Changing a nanobody against a Bacillus nucleoside 2-deoxyribosyltransferase

The nanobody covers a patch of helix and loop on nucleoside 2-deoxyribosyltransferase from the Bacillus cereus group. The surface is rich in acidic side chains, with an arginine and several nonpolar residues among them. All structures and binding outcomes here are computed predictions, and none comes from an experiment.

Target sequence: MAYENTGAKKIYLASPFFCEEEIERVAFMEKVLREQGFDVFSPREHQFDQYELFSKEWREVVYLNDMKHLMEADMVVAIYDGEGEGSDQGTIFEVGAGIVAGKFVIVFTEKHDGINLMLTDSCHAFLKGRQEALDYDWKNLPTNYWHGGVR

Starting nanobody: QVQLQESGGGLVQAGGSLKLSCTASGLILTIAAMGWFRQIARKKREFVASINVFSGTTNYLDSVKGRFIISRDDAKNTLYLQMNSLKPEDTAVYYCAASWYGSGGRNEGYYRYWGQGTQVTVSS

In silico complex, binder last:
């Protein structure tokens, strides 16, 4: 047998991808998750070439497709970091949707020492830095509480 | 950053074939789509072909469909354009391009990274 996943087969990967920093970070996580054998939906990888990029039509089809995949996923992995000091509003929206939909939600950050209480007290695992993402037991998905600052 | 380097251009007789190559280096995991564009002297660059790195979905300019084949070798990080049944009107500088987004295709503004171009000249 080439691979076995104990029930968490599909991942919705929530992340900003609007600059090189964000793209490099989401590409790292795409690679990590796929090396673990997950079926990863990463929004930047889908093609809607019948619509002009960022047109009203493109935005609508992207939103609906992303929500469909989020609802179908077994878990959500979210990249908290955006460009600069902030977090991406769209990614935080998707974290909230995942929690309400009853998904197992993992949050990754490499730039922040503090996370808002709505995430720290709802999400199931926190990975600080790339080494923790590499070392995480993706087969068993243990809860992993946030130990940094809370705001 | 991603660097793209084209090769394989040259002079060829009408009806002949050429295979262009484009090797990507640098932050290659950021690439979700690649494509070929061409520019006839001082004219607007026009789309030729594209491929989604993950799905393998391709798109072609209508005038090259059936004659040109885009493909990619993941292990070598190399994009190819097999150009068959070449016509004098295919004469242009051919550019390799890469995008952060897999939903891109024909739109030049979709592509973040560009090569320097390789000349293809089709004589009759």
């Amino acid at each position: 047998m080439a691979y076995e996943n104990t029930g968490a087969k599909k991942i919705y990967l929530a992340s900003p991808f609007f600059c090189e920093e964000e793209i490099e970070r989401v590409a790292f996580m795409e690679k990590v998750l796929r090396e673990q054998g997950f079926d990863v939906f990463s929004p930047r990888e889908h093609q809607f070439d019948q619509y002009e990029l960022f047109s009203k039509e493109w935005r609508e089809v992207v939103y609906l497709n992303d929500m469909k995949h989020l609802m179908e996923a077994d878990m959500v992995v979210a990249i908290y970091d955006g460009e600069g000091e902030g977090s991406d509003q769209g990614t935080i929206f998707e974290v909230g949707a995942g929690i309400v939909a009853g998904k197992f939600v993992i949050v990754f950050t490499e730039k922040h020492d503090g996370i808002n209480l709505m995430l720290t007290d709802s999400c199931h695992a926190f990975l600080k830095g790339r080494q923790e993402a590499l070392d995480y037991d993706w087969k068993n998905l243990p809860t992993n509480y946030w130990h940094g600052g809370v705001r | 950053q991603v660097q793209l380097q084209e090769s394989g251009g040259g002079l060829v007789q009408a009806g002949g074939s050429l295979k262009l190559s484009c090797t990507a280096s640098g932050l290659i995991l950021t690439i979700a789509a690649m494509g070929w564009f061409r520019q006839i002297a001082r004219k607007k660059r026009e789309f030729v072909a594209s491929i989604n790195v993950f799905s393998g979905t391709t798109n072609y300019l209508d005038s090259v469909k059936g004659r040109f084949i885009i493909s990619r070798d993941d292990a070598k990080n190399t994009l190819y354009l097999q150009m068959n049944s070449l016509k004098p009107e295919d004469t242009a500088v051919y550019y390799c391009a890469a995008s952060w987004y897999g939903s891109g295709g024909r739109n030049e503004g979709y592509y973040r990274y560009w090569g320097q171009g390789t000349q293809v000249t089709v004589s009759s």

Residues are numbered sequentially along each chain, without an antibody numbering scheme. Initially, the binder's CDR1 lies against target E20, I23, E24 and R44, CDR2 reaches E45 and D49, and CDR3 stretches across the patch from F17 to L53. Each candidate changes the parent, the best nanobody so far, and is compared with it.

The first candidate is F54->R in CDR2, where the phenylalanine rests against target E45. It is predicted to boost binding and becomes the parent. The arginine forms a salt bridge with E45 and lies against target R34 despite their like charges, while binder N52 loses its hydrogen bond to the E45 backbone. A charged partner probably suits the glutamate better than a ring does.

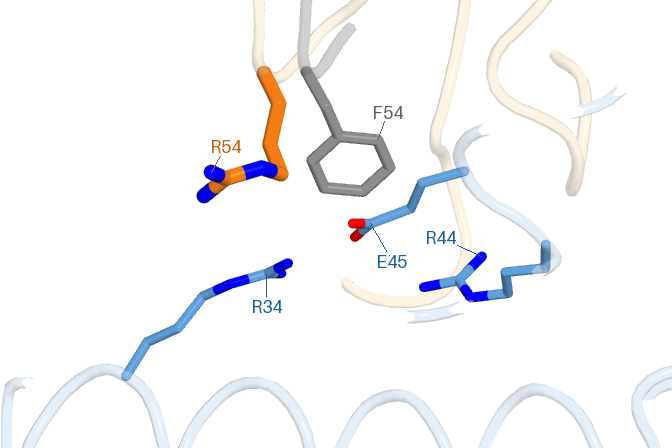
F54->R near target R34, R44 and E45, with the old side chain gray, the new one orange and target residues blue. Only one of the repeated predictions is pictured each time, with dashes for its possible hydrogen bonds; the description keeps to bonds found in a majority of the models.

Y101->F + Y110->F removes two hydroxyls from CDR3. Y101 hydrogen-bonds to the backbone of target F17 and touches F17, R44 and Q47, while Y110 touches target D49. Predicted binding diminishes sharply, and the pair is dropped. No reliable bound arrangement emerges. Losing the bond to F17 may contribute, but the two changes cannot be separated.

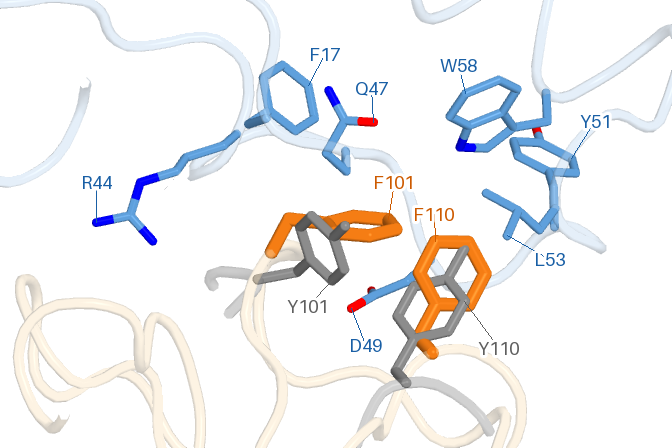
Y101->F + Y110->F with target F17, R44, Q47 and D49.

In CDR1, T30->Y replaces a threonine that sits against target I23 and E24 and hydrogen-bonds through its backbone to R44. This is predicted to diminish binding greatly, so T30 stays. The complex is too uncertain to read, though the ring may fit poorly where the threonine nestles.

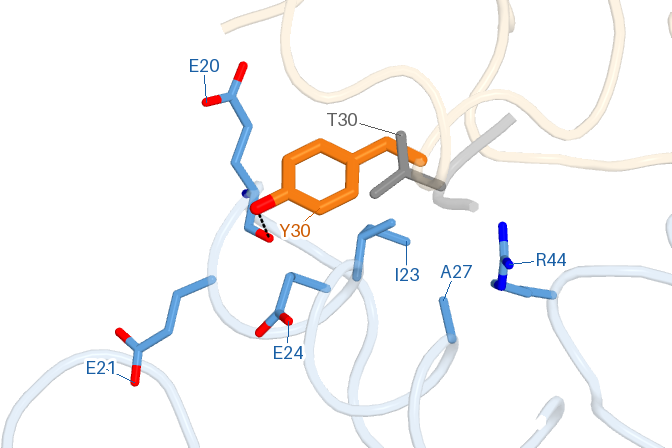
T30->Y beside target I23, E24 and R44.

T30->Q puts a longer, flexible polar side chain against the same target residues. The predicted loss is again large, and the change is discarded. With no dependable complex to inspect, one can only infer that threonine's compact, branched shape matters.

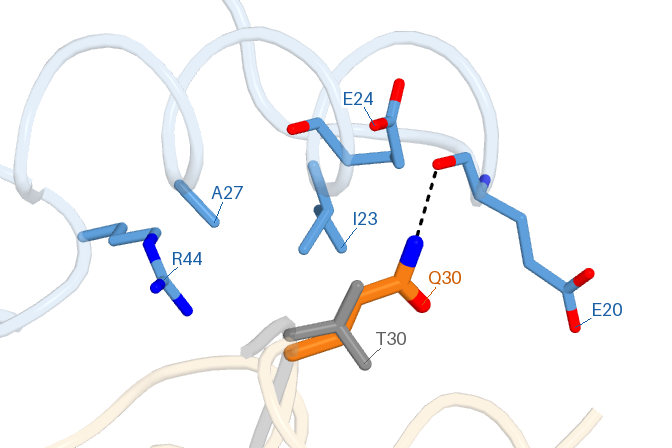
T30->Q beside target I23, E24 and R44.

S103->V + Y110->W alters two CDR3 residues that touch target D49; the serine also hydrogen-bonds to it and contacts target Q47. Together they are predicted to boost binding, and both are kept. V103 rests on D49, and W110 spreads over Q47, D49 and L53. The backbones of binder G102 and G104 gain hydrogen bonds to Q47 and D49 respectively, although binder R54 loses its salt bridge. The pair probably seats CDR3 more snugly, but neither change can claim the gain alone.

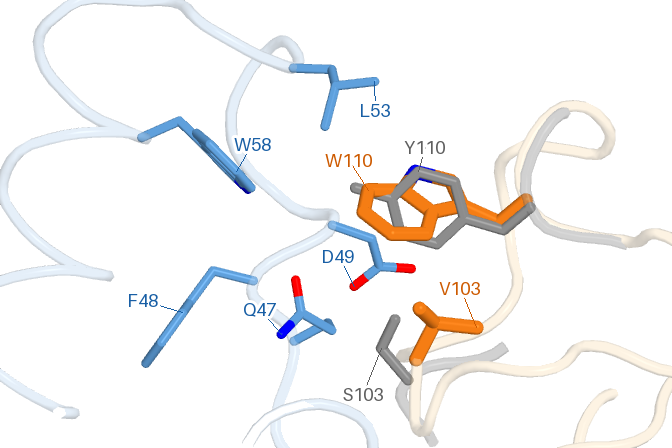
S103->V + Y110->W with target Q47, D49 and L53.

Y101->V removes the ring that touches target F17, R44 and Q47, along with the hydroxyl bonded to the F17 backbone. The prediction is diminished binding, so tyrosine remains. Valine reaches the same three residues but cannot make that hydrogen bond, and binder W110 loses contact with Q47. Both tyrosine's bulk and its polar tip may be useful.

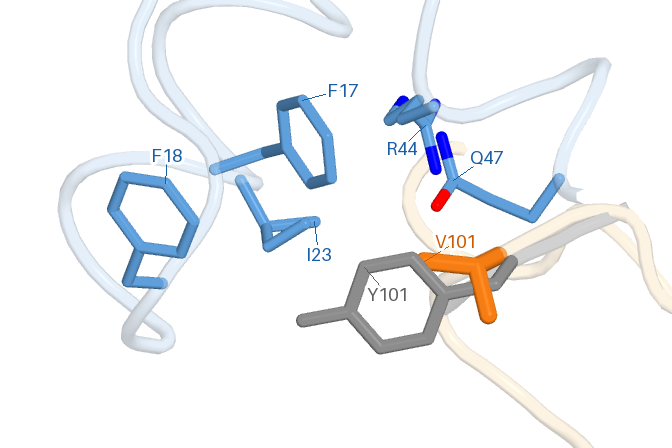
Y101->V among target F17, R44 and Q47.

W110->S shrinks the side chain covering target Q47, D49 and L53. Binding is predicted to diminish, and the parent stands. Serine makes no lasting contact, and the backbone bonds from binder G102 to Q47 and G104 to D49 disappear. The tryptophan thus appears to help hold the rest of CDR3 in place.

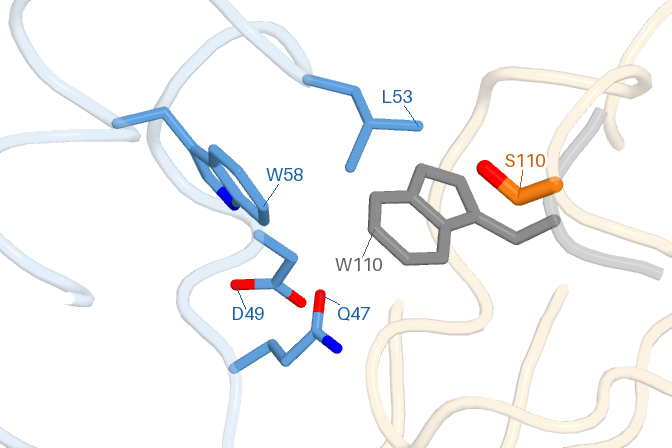
W110->S near target Q47, D49 and L53.

R106->S changes a CDR3 arginine that only grazes target D49. Predicted binding diminishes steeply, so R106 is retained. No credible complex forms, and so faint a contact does not explain why. The arginine might support the loop's shape or offset the target's negative charge.

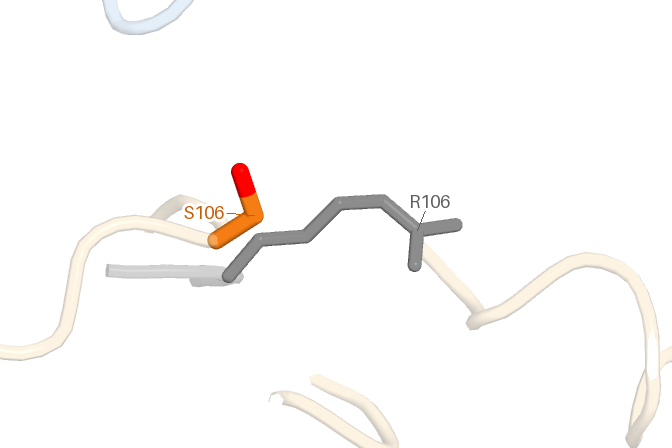
R106->S, with no target residue near enough to draw.

V103->K introduces a positive charge where valine lies against target D49. It is predicted to diminish binding and is set aside. The lysine lies on target Q47 and forms no salt bridge with D49, and the backbone bonds of binder G102 to Q47 and G104 to D49 are lost. Fit seems to matter more here than opposite charge.

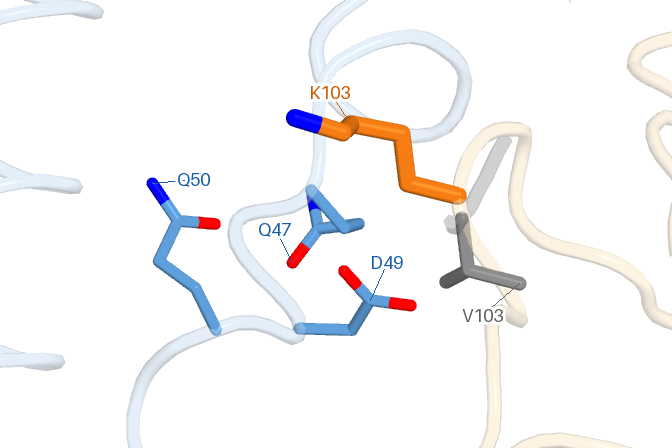
V103->K near target Q47, D49 and Q50.

A32->M enlarges a CDR1 residue in marginal contact with target R44. A large drop in predicted binding leaves alanine in place. The nanobody finds no convincing placement, perhaps because methionine crowds the loops around R44.

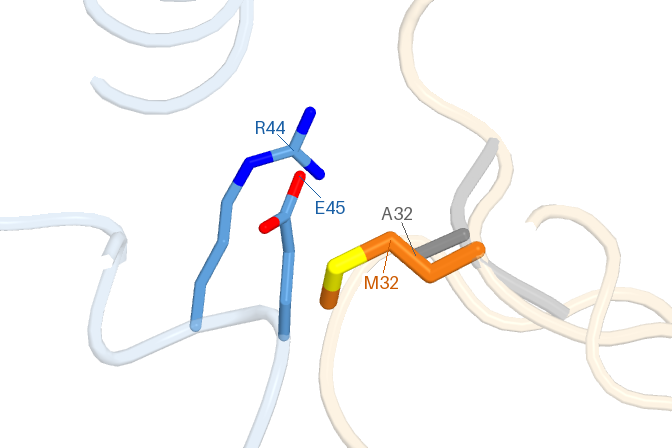
A32->M near target R44 and E45.

G104->E adds an acidic side chain to a CDR3 residue whose backbone hydrogen-bonds to target D49. The change is predicted to boost binding and joins the parent. The bond persists, but the glutamate sits near the like charge of D49, so the contacts do not explain the gain. Replacing a flexible glycine may steady the loop.

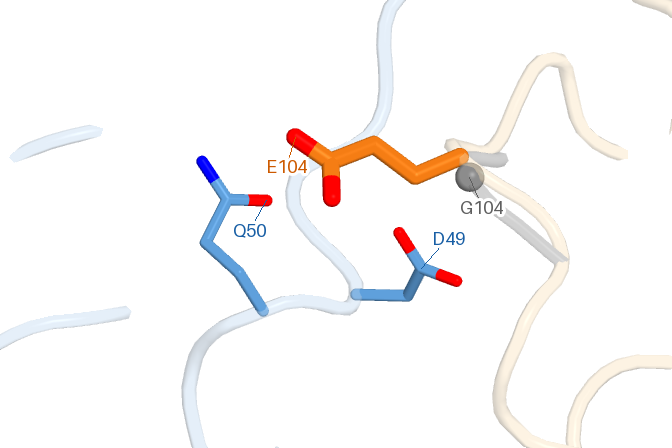
G104->E beside target D49 and Q50.

I31->W replaces a CDR1 isoleucine that just brushes target R44. This is predicted to diminish binding severely and is not kept. No trustworthy complex results; the bulky ring may distort CDR1 itself.

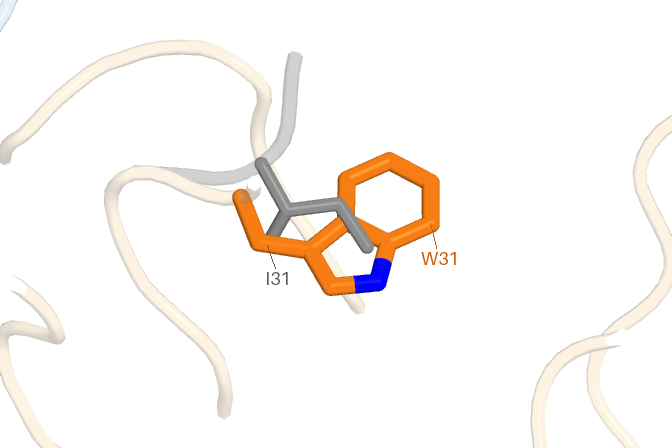
I31->W laid onto the parent's pose, with no target residue near enough to draw.

R54->Q + W100->I spans CDR2 and CDR3. R54 lies against target R34, while W100 covers target C19, E20 and I23 and bonds through its backbone to R44. Modelled binding diminishes greatly, and neither change is adopted. Q54 touches R34 and E45, and I100 keeps only I23 and the backbone bond. Binder L27 loses contact with E24, and binder L29 and Y101 both let go of R44. Removing the broad ring plausibly loosens the interface, though the change at 54 may share responsibility.

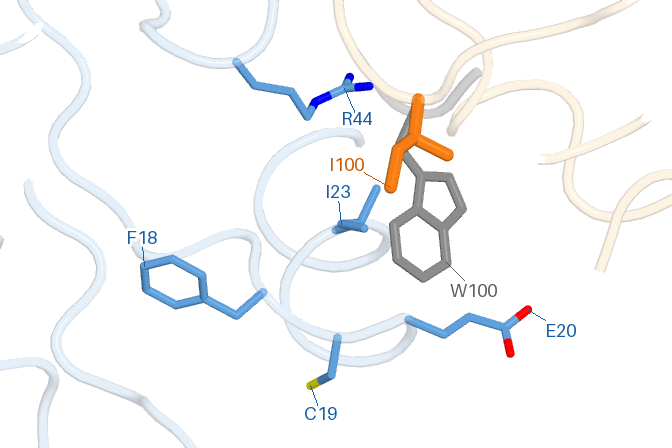
The W100->I change with target C19, E20, I23 and R44.

R112->Q neutralizes a CDR3 residue with no persistent target contact. A predicted boost in binding makes this the parent. Glutamine makes no lasting contact either, so any benefit is presumably indirect.

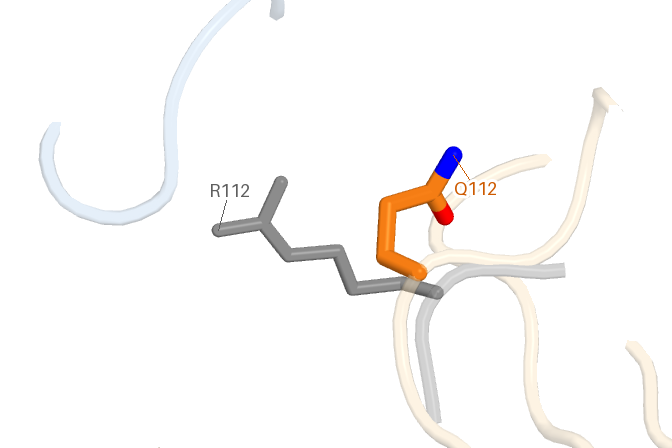
R112->Q, with no target residue near enough to draw.

W110->R exchanges the ring over target Q47, D49 and L53 for a positive side chain. Binding is expected to diminish, so tryptophan stays. Arginine touches only D49, without a salt bridge. Binder R54 gains contact with E45, but binder Y101 loses R44 and V103 loses Q47. As with serine, the likely cost is the loss of a broad, flat surface.

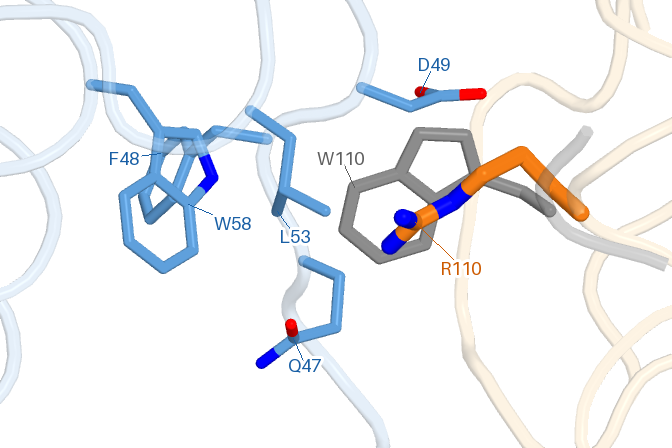
W110->R near target Q47, D49 and L53.

T30->S removes a methyl group from the residue that now touches target I23 and bonds through its backbone to R44. Predicted binding diminishes markedly, and threonine is retained. Serine keeps the bond but loses I23, and binder V103 loses contact with Q47. Since larger and smaller replacements all fare badly, threonine probably provides a close fit against I23.

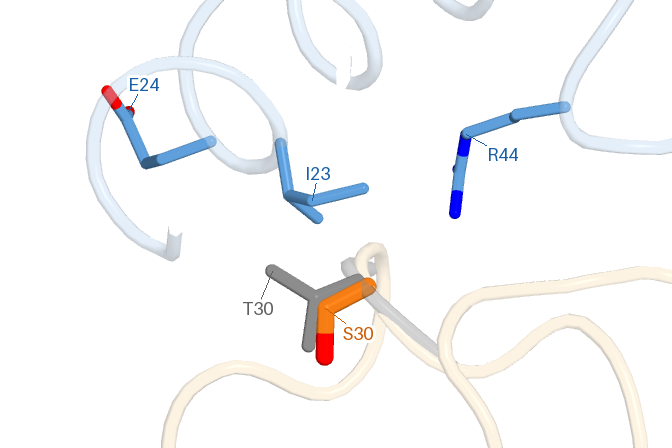
T30->S beside target I23, E24 and R44.

The best design carries F54->R + S103->V + G104->E + Y110->W + R112->Q. Its modelled interface is confident, and it is predicted to bind far better than the starting nanobody.

Final nanobody: QVQLQESGGGLVQAGGSLKLSCTASGLILTIAAMGWFRQIARKKREFVASINVRSGTTNYLDSVKGRFIISRDDAKNTLYLQMNSLKPEDTAVYYCAASWYGVEGRNEGWYQYWGQGTQVTVSS

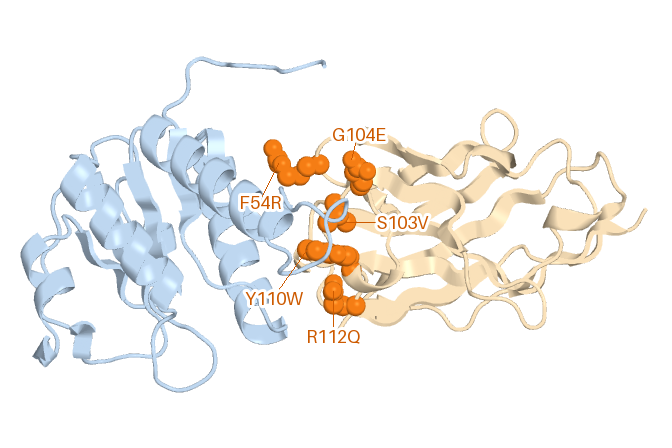
The final complex, with the target pale blue, the binder pale orange and the changed side chains as orange spheres.

The predictions favor a binder that surrounds target R44 with backbone hydrogen bonds, here from L29, T30, W100 and G102, and adds more to target Q47 and D49 from positions 102, 104 and 105. Around this core they favor threonine at 30 against target I23, tyrosine at 101 bonded to the F17 backbone, compact valine at 103, and tryptophan at 110 across Q47, D49 and L53. Tryptophan at 100 probably helps by covering target C19, E20 and I23. Arginine at 54, glutamate at 104 and glutamine at 112 are also preferred, although their final contacts do not show why.

The predictions argue against enlarging binder I31 or A32, replacing T30, losing R106 or stripping the aromatic rings from CDR3. They also discourage adding a positive charge at 103 or 110 merely because target D49 is near, since this part of the surface appears to reward close packing and backbone hydrogen bonds more.